Single changes to an antibody Fv directed at the bacterial ribonuclease VapC

Target, ribonuclease VapC: MICIDTNVLVRYLVQDDPEQSVLANRLIDGLSAECPGFIALLTLAELVWVLRRAYGYRRELIQQALAAILTTVEFHIEDRPLALAALQAYENGCGDYADCLIVHGALRAGCETIYTFDRKAARHAGFRLLA

Starting Fv, with heavy chain (HC) and light chain (LC) each numbered sequentially: VH: DVQLQESGPSLVKPSQTLSLTCSVTGDSEGILYQSWIRKFPGNRLEYMGYVKTDGSQKYNPSLKSRISITRDTSKNQYYLDLNSVTTEDTATYYCANFAGYYWGQGTLVTVSA VL: DIVLTQSPATLSVTPGNSVSLSCRASQSMDMLLHWYQQKSHESPRLLIKYTTGLHSGIPSRFSGSGSGTDFTLSINSVETEDFGMYFCQQTQQPPPTFGGGTKLEIK

Computed backbone of the complex, before any changes:
């Protein structure tokens, strides 16, 4: 099992570097159920951030990218149920994908409230502004 | 938003190649895999295959010797070619994204002498 | 290939009543089981993804459940717009496969 870093996923998804995208394609298309690629939850959060900020992807496009990744059986997602729950929340308007991961991770851990100094995050369900 | 539209002939003769186009509007970049699905008379759905971001494909093994799915990223178009058709290939053909969030309206293709 | 067997083939219901549609897999599955609705002359519409996930824009009267080989789509208080075909689909083992469908019709 190999680990797929954010920049490899970006090259595969965006296909914007003639040399690196070919290398990313070869690596990812060579995966199998017997030799999967590991994708961490942190990598998914970073991927979303890069696609939004560096490539200007709209929220709907990011949802499709995440759905495709999380449905690909050759990827071993660190916690696929958690990542999928976060995607559901993201589709329903819960903050950024990273916030959705935090909320669902906190719910799984039995947390009642998430405290934050981030005013934008505090507008979302499960968060409370610490003032 | 993303919209998909199938186009192509509605009638194809046996032994010919069925060729369809899926045109995608409202998005050029975020849809990783584009799929073709067909629905036979009698309501049976068959997943035919998909083309990946890099242009590589995965096909249903039952069709592998006859099917080609390709893309043209400059036109935002995806193509289905099905060779050596028979009357058993009569179906409504859909393009859809891999996750199934967006579907075209479907196009009926009849294979008849 | 994973074979999905849907039952019943046809389900007659009076609007306002609740129903459950069954999808049984030929082998044990994880969560990559999805439900689609298809009304006459329309394209399939995603209802439930990943066994339990309600797709955006789908009414909350729809829900999904199940594990292993047995999966269920439930419709609480069926409305007249709900009549049509329902298909389950698996994407866990290539090739993706669909069930044979359940026709939901007015009693």
């Amino acid at each position: 099992m190999i680990c797929i870093d954010t920049n490899v996923l970006v090259r595969y998804l965006v296909q914007d570097d003639p040399e690196q995208s070919v290398l990313a394609n070869r690596l990812i298309d060579g995966l199998s159920a017997e030799c999967p690629g590991f994708i961490a939850l942190l990598t998914l959060a970073e991927l979303v951030w890069v696609l939004r900020r560096a490539y200007g992807y709209r929220r709907e496009l990011i949802q499709q990218a995440l759905a495709a990744i999380l449905t690909t059986v050759e990827f071993h997602i660190e916690d696929r149920p958690l990542a999928l729950a976060a995607l559901q929340a993201y589709e329903n308007g819960c903050g950024d994908y990273a916030d959705c991961l935090i909320v669902h991770g906190a719910l799984r851990a039995g947390c009642e409230t998430i405290y934050t100094f981030d005013r934008k995050a505090a507008r979302h369900a499960g968060f409370r502004l610490l003032a | 938003d993303v919209q998909l539209q199938e186009s192509g002939p509605s009638l194809v003769k046996p032994s010919q190649t069925l060729s369809l186009t899926c045109s995608v509007t409202g998005d050029s970049e975020g849809i990783l895999y584009q799929s073709w699905i067909r629905k036979f008379p009698g309501n049976r759905l068959e997943y035919m295959g998909y083309v990946k971001t890099d242009g590589s494909q995965k096909y249903n093994p039952s069709l592998k010797s006859r099917i080609s799915i390709t893309r043209d990223t400059s036109k935002n178009q995806y193509y289905l070619d099905l060779n050596s058709v028979t009357t058993e290939d009569t179906a409504t053909y859909y393009c859809a994204n891999f996750a199934g969030y967006y579907w075209g309206q479907g196009t009926l293709v009849t294979v008849s002498a | 290939d994973i074979v999905l067997t849907q039952s019943p083939a046809t389900l007659s219901v009076t609007p306002g009543n609740s129903v459950s549609l069954s999808c049984r897999a030929s082998q044990s599955m994880d969560m990559l089981l999805h439900w689609y609705q298809q009304k006459s002359h329309e394209s399939p519409r995603l209802l439930i993804k990943y066994t339990t996930g309600l797709h955006s824009g789908i009414p909350s009267r729809f829900s999904g459940s199940g594990s292993g080989t047995d999966f269920t789509l439930s419709i609480n208080s069926v409305e007249t717009e709900d009549f049509g075909m329902y298909f389950c689909q698996q994407t866990q083992q290539p090739p993706p496969t669909f069930g044979g469908g359940t026709k939901l019709e007015i009693k």

All structures and effects on binding described here came from a predictive model, not from bench experiments.

1. HC F98N, in CDR-H3, was far inferior to the starting sequence by the score. HC Phe98 had packed against Thr71 on a target helix, whereas with Asn the model could not place the antibody confidently. That left no new contacts to interpret, but a small polar amide was probably a poor substitute for a broad nonpolar ring.

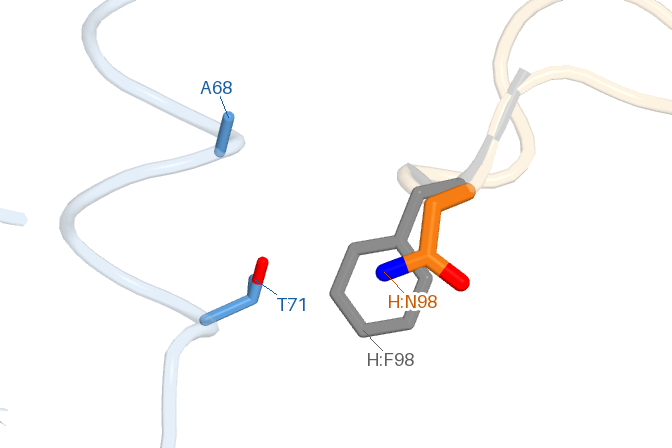
HC F98N beside target Ala68 and Thr71, with the old side chain in gray, the new one in orange and target residues in blue. The close-ups each come from a single predicted structure, whose polar contacts are dashed; only those that persist from model to model count as bonds in the text.

2. With HC E29R, in CDR-H1, computed binding rose sharply. The Glu had only grazed target Tyr57. The Arg hydrogen-bonded to the backbone of target Tyr55 and lay against Tyr57 and Leu61, plausibly because it offers both a long aliphatic stem and a tip that can donate to a carbonyl. Nearby, HC Tyr33 gained packing on target Ala68 and a hydrogen bond to Thr72, and HC Thr53 settled against target Tyr12. This mutant became the parent sequence.

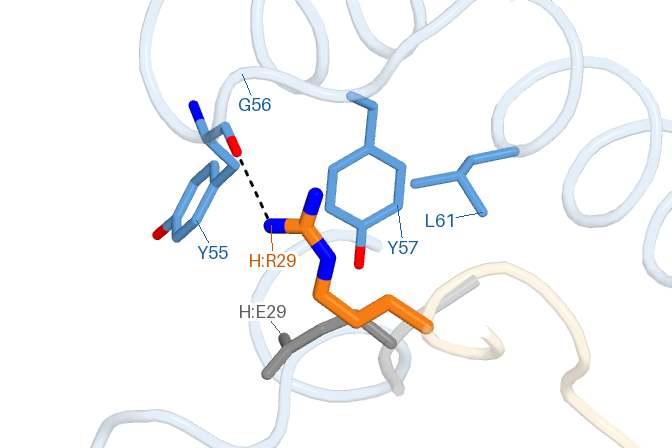
HC E29R with target Tyr55, Gly56, Tyr57 and Leu61.

3. Next door, HC G30R sent computed binding steeply down. HC Gly30 had formed a main-chain hydrogen bond with the backbone of target Ala65, and the mutant gave no reliable bound structure. Such a close approach to a helix may leave no room for a long side chain.

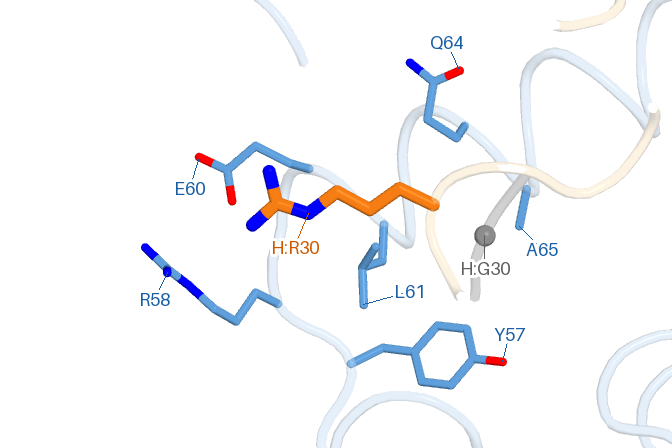
HC G30R, overlaid on the parent sequence's pose, with target Tyr57, Arg58, Glu60, Leu61, Gln64 and Ala65.

4. HC L32F, also in CDR-H1, proved much inferior by the score. The Leu had nestled against target Leu13, Ala65 and Ala68, and the Phe kept Leu13 and Ala68 but lost Ala65. HC Tyr33 also came off Ala68, and HC Thr53 lost a hydrogen bond that it made to the Leu13 backbone in the parent sequence. Both side chains are hydrophobic, so the likely problem was fitting a larger, flat ring where a branched chain had sat.

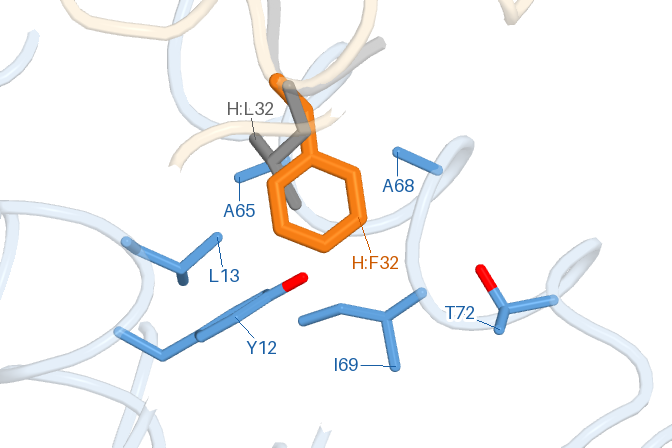
HC L32F with target Tyr12, Leu13, Ala65, Ala68, Ile69 and Thr72.

5. Computed binding fell a long way with HC R29L. Leu still rested on target Tyr57 and Leu61, but its side chain could not hydrogen-bond to the Tyr55 backbone. HC Tyr33 lost its contacts with target Ala68 and Thr72, and the bond from HC Thr53 to target Leu13 went too. Nonpolar packing alone thus seemed insufficient here, and the polar tip of Arg may have helped seat the whole loop.

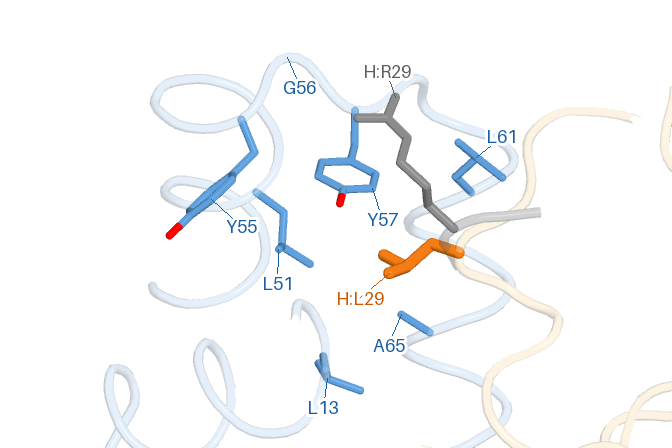
HC R29L among target Leu13, Leu51, Tyr55, Gly56, Tyr57, Leu61 and Ala65.

6. HC F98L was inferior by a wide margin in the score. Where Phe had packed on target Thr71, Leu hardly reached it, and HC Thr53 lost its hold on target Tyr12 and Leu13. Together with the Asn mutant, this suggested that the site needed the ring's size and shape as well as its hydrophobicity.

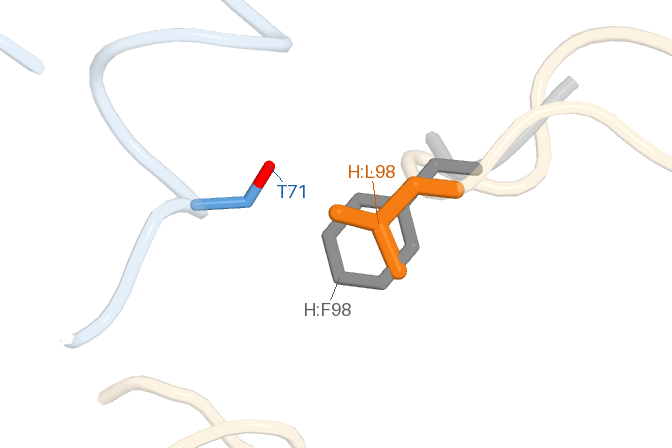
HC F98L next to target Thr71.

7. For HC Y102N, in CDR-H3, computed binding went down. The Tyr had packed against Gln64 on a target helix, which the shorter Asn only brushed, and HC Asp54 slipped off target Tyr12. An amide could in principle pair with Gln, but the broad face of a ring appeared more useful here.

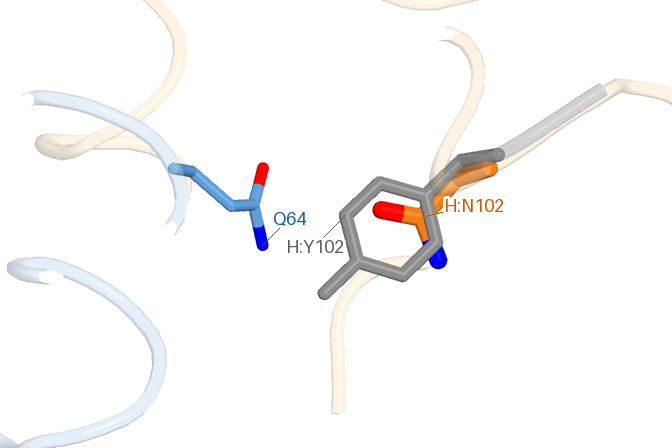
HC Y102N next to target Gln64.

8. HC F98V caused a large drop in computed binding. Unlike Phe, Val made no lasting contact with Thr71 or any other target residue. Its short, branched side chain presumably could not span the gap, consistent with the Leu result.

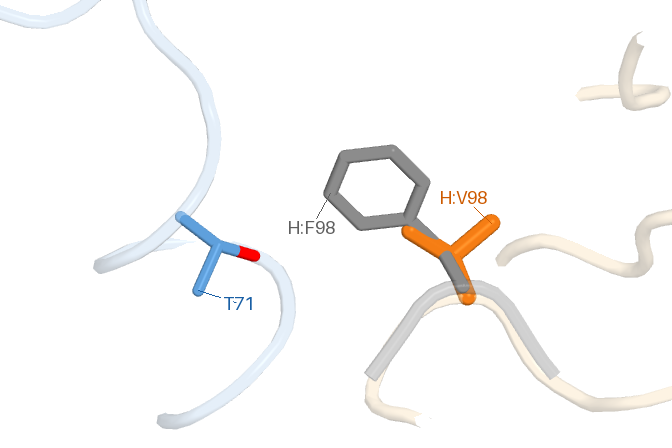
HC F98V next to target Thr71.

9. HC S56G, in CDR-H2, was about level with the parent sequence by the score and was not kept. The Ser hydrogen bond to target Asp29 vanished, Gly made no persistent contact in its place, and the bond from HC Thr53 to target Leu13 was lost as well. Neither bond seemed essential, perhaps because HC Lys52 already engaged Asp29 through a salt bridge.

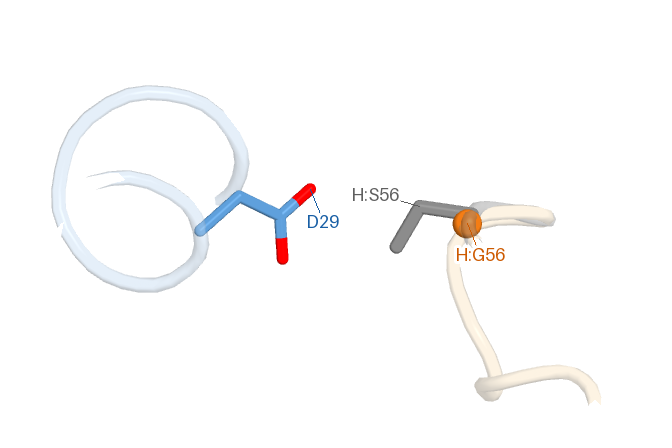
HC S56G next to target Asp29.

10. The framework change LC K49T lowered computed binding greatly. The Lys had formed a salt bridge with target Glu91, while the short, neutral Thr merely skimmed target Gln88. LC Leu54 lost its backbone hydrogen bond to Gln88, and on the other chain HC Thr53 and HC Asp54 lost their contacts with target Leu13 and Tyr12, respectively. The charge pair may have been an anchor that kept the whole Fv in position.

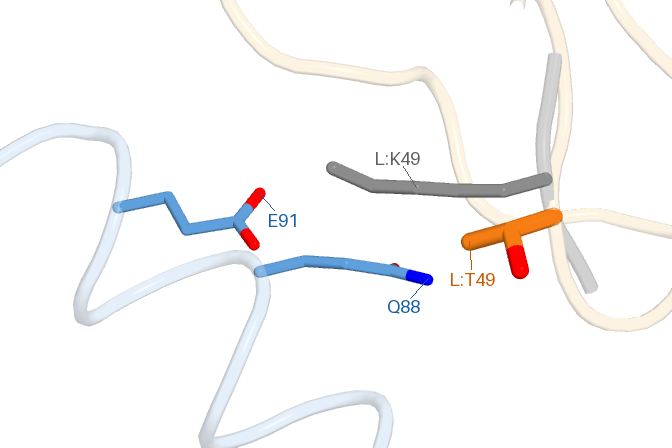
LC K49T with target Gln88 and Glu91.

11. By the score, HC Y101F in CDR-H3 was far inferior. The Tyr had packed on target Gln64, Ala67 and Glu91 and hydrogen-bonded to Glu91, but Phe held none of these steadily. Contacts shifted elsewhere too: HC Leu32 traded target Ala65 for Tyr12, HC Lys52 gained a hydrogen bond to Tyr12, and HC Thr53 left Tyr12 and Leu13. Since only a hydroxyl was removed, its bond to the Glu91 carboxylate had probably been holding the ring in place.

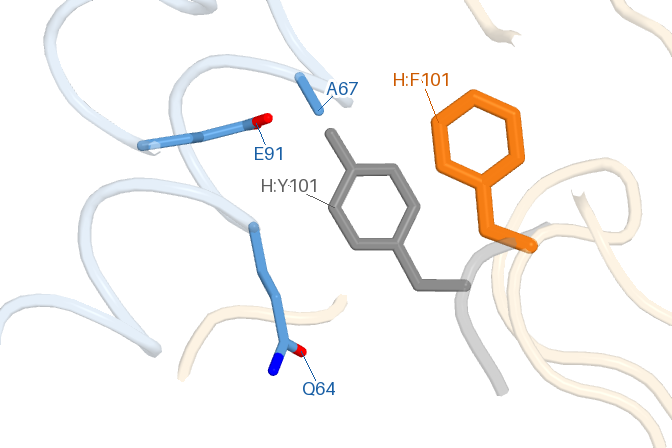
HC Y101F with target Gln64, Ala67 and Glu91.

12. HC Y102G took computed binding down heavily. The packing on target Gln64 disappeared with the ring, HC Leu32 came away from target Ala65, and HC Thr53 from Tyr12 and Leu13. The penalty exceeded that of Asn, as might be expected from removing the side chain entirely, and Gly may also have loosened the loop.

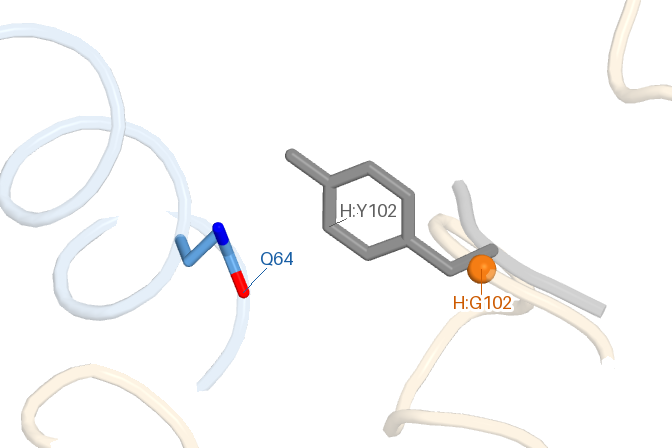
HC Y102G next to target Gln64.

13. The HC G30N mutant came out much inferior by the score. Asn packed on target Leu61, but the main-chain bond to Ala65 was gone. HC Arg29 lost Leu61 and picked up a hydrogen bond to the target Gly56 backbone, while HC Tyr33 lost its bond to target Thr72 and HC Thr53 its packing on Tyr12. HC Asp1 also moved close to the like-charged target Glu60. Taken with the Arg mutant, this suggested that even a modest side chain here displaced the loop.

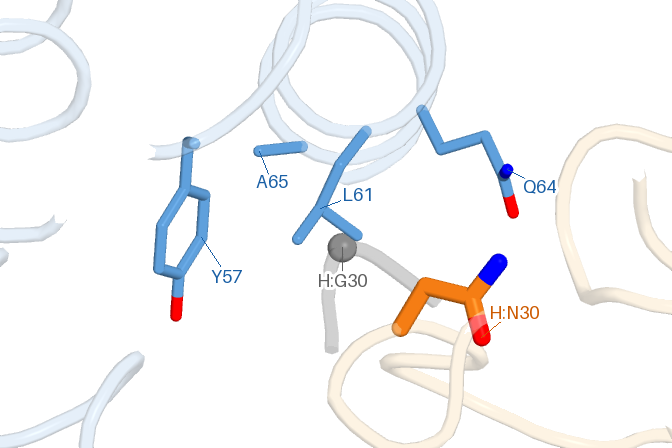
HC G30N with target Tyr57, Leu61, Gln64 and Ala65.

14. Computed binding declined with HC I31V, in CDR-H1. Ile had packed on target Gln64, and Val, one carbon smaller, scarcely met it. HC Leu32 and HC Tyr33 lost target Ala65 and Ala68, respectively, HC Thr53 swapped its packing on target Tyr12 for a bond to that residue's backbone, and HC Asp1 again neared target Glu60. The extra carbon apparently helped brace the loop against the helix.

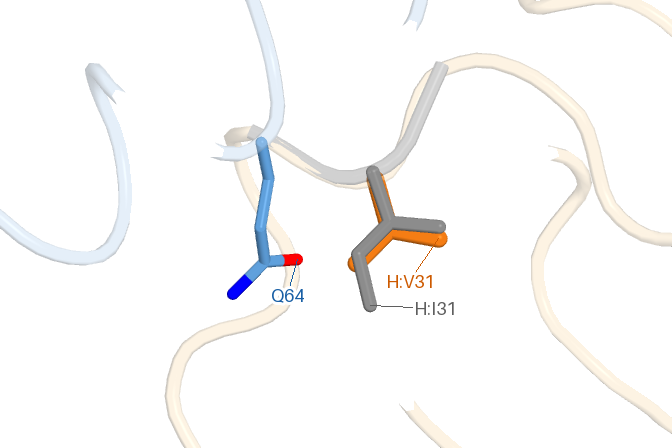
HC I31V next to target Gln64.

15. LC G53N, in CDR-L2, left computed binding essentially unchanged and was not carried forward. Asn packed on target Gln88, which Gly had only just reached. HC Ala99 gained packing on target Ala67, LC Met31 gained it on Arg80, and LC Tyr50 hydrogen-bonded to Thr71, while HC Tyr33 lost Ala68. The contacts did not explain why these additions brought no benefit.

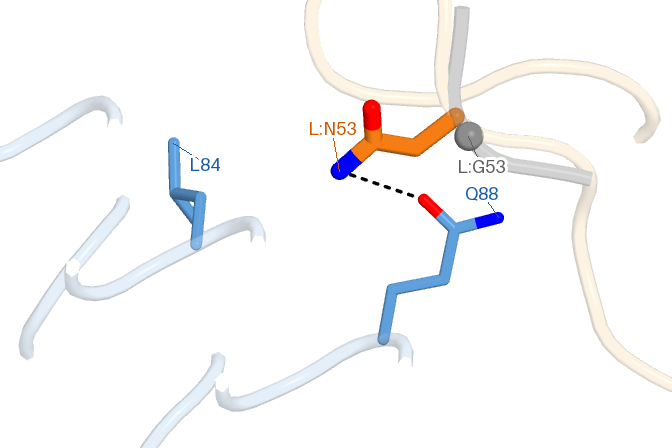
LC G53N with target Leu84 and Gln88.

16. HC D54S, in CDR-H2, was superior by the score. The Asp had packed on target Tyr12 and Asn25, but with its negative charge close to target Asp29. Ser kept that packing and hydrogen-bonded to Asp29, so a probable repulsion gave way to a favorable contact. The bond from HC Thr53 to target Leu13 was lost, as in the neutral HC S56G mutant, again suggesting that it was dispensable. This change was kept.

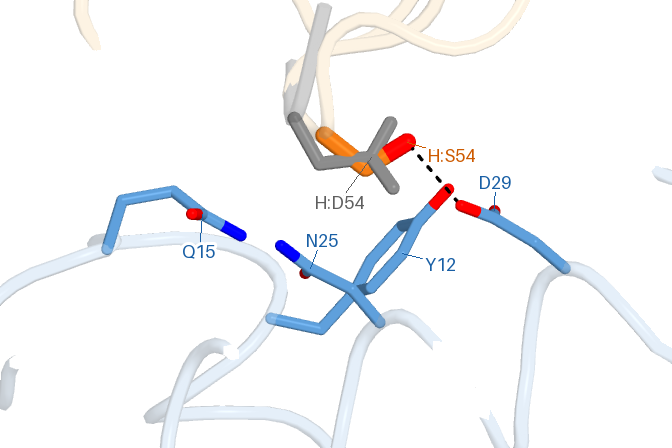
HC D54S with target Tyr12, Gln15, Asn25 and Asp29.

The best design overall combined HC E29R and HC D54S. It was far superior to the starting sequence by the score, and its interface was predicted with confidence.

Final sequence: VH: DVQLQESGPSLVKPSQTLSLTCSVTGDSRGILYQSWIRKFPGNRLEYMGYVKTSGSQKYNPSLKSRISITRDTSKNQYYLDLNSVTTEDTATYYCANFAGYYWGQGTLVTVSA VL: DIVLTQSPATLSVTPGNSVSLSCRASQSMDMLLHWYQQKSHESPRLLIKYTTGLHSGIPSRFSGSGSGTDFTLSINSVETEDFGMYFCQQTQQPPPTFGGGTKLEIK

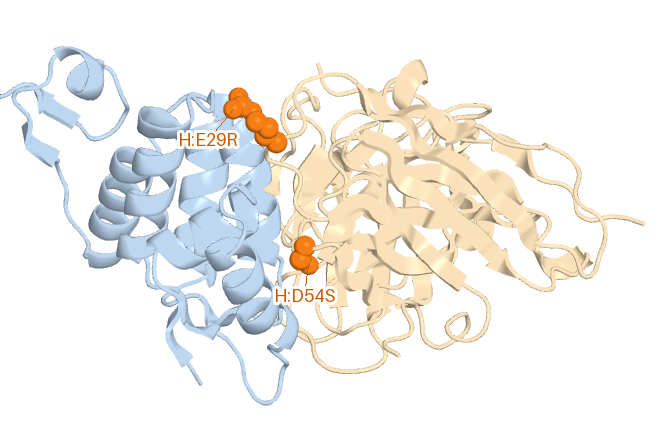
The final complex, with the target in pale blue, the Fv in pale orange and the side chains that differ from the start as orange spheres.

For this target, the predictions favored a close fit along the helix running from Leu61 to Thr71. In CDR-H1, that meant Arg at HC 29 to cover target Tyr57 and Leu61 and reach the Tyr55 backbone, Gly at HC 30 for the main-chain approach, Ile at HC 31 and Leu at HC 32. In CDR-H3, it meant aromatic rings: Phe at HC 98 on target Thr71, Tyr at HC 102 on Gln64, and Tyr at HC 101 with its hydroxyl on Glu91.

The target's acidic residues were best met, in the model, by positive charges or hydrogen-bond donors, with LC Lys49 at Glu91 and HC Ser54 at Asp29. The salt bridges from HC Lys52 to target Asp29 and from HC Lys58 to target Glu74 were present in the final design but never tested. HC 56 and LC 53 each tolerated the one change tried. The predictions argued against shrinking the CDR-H3 aromatics or HC Ile31, adding bulk at HC 30 or HC 32, removing either polar partner of target Glu91, and placing a carboxylate beside target Asp29.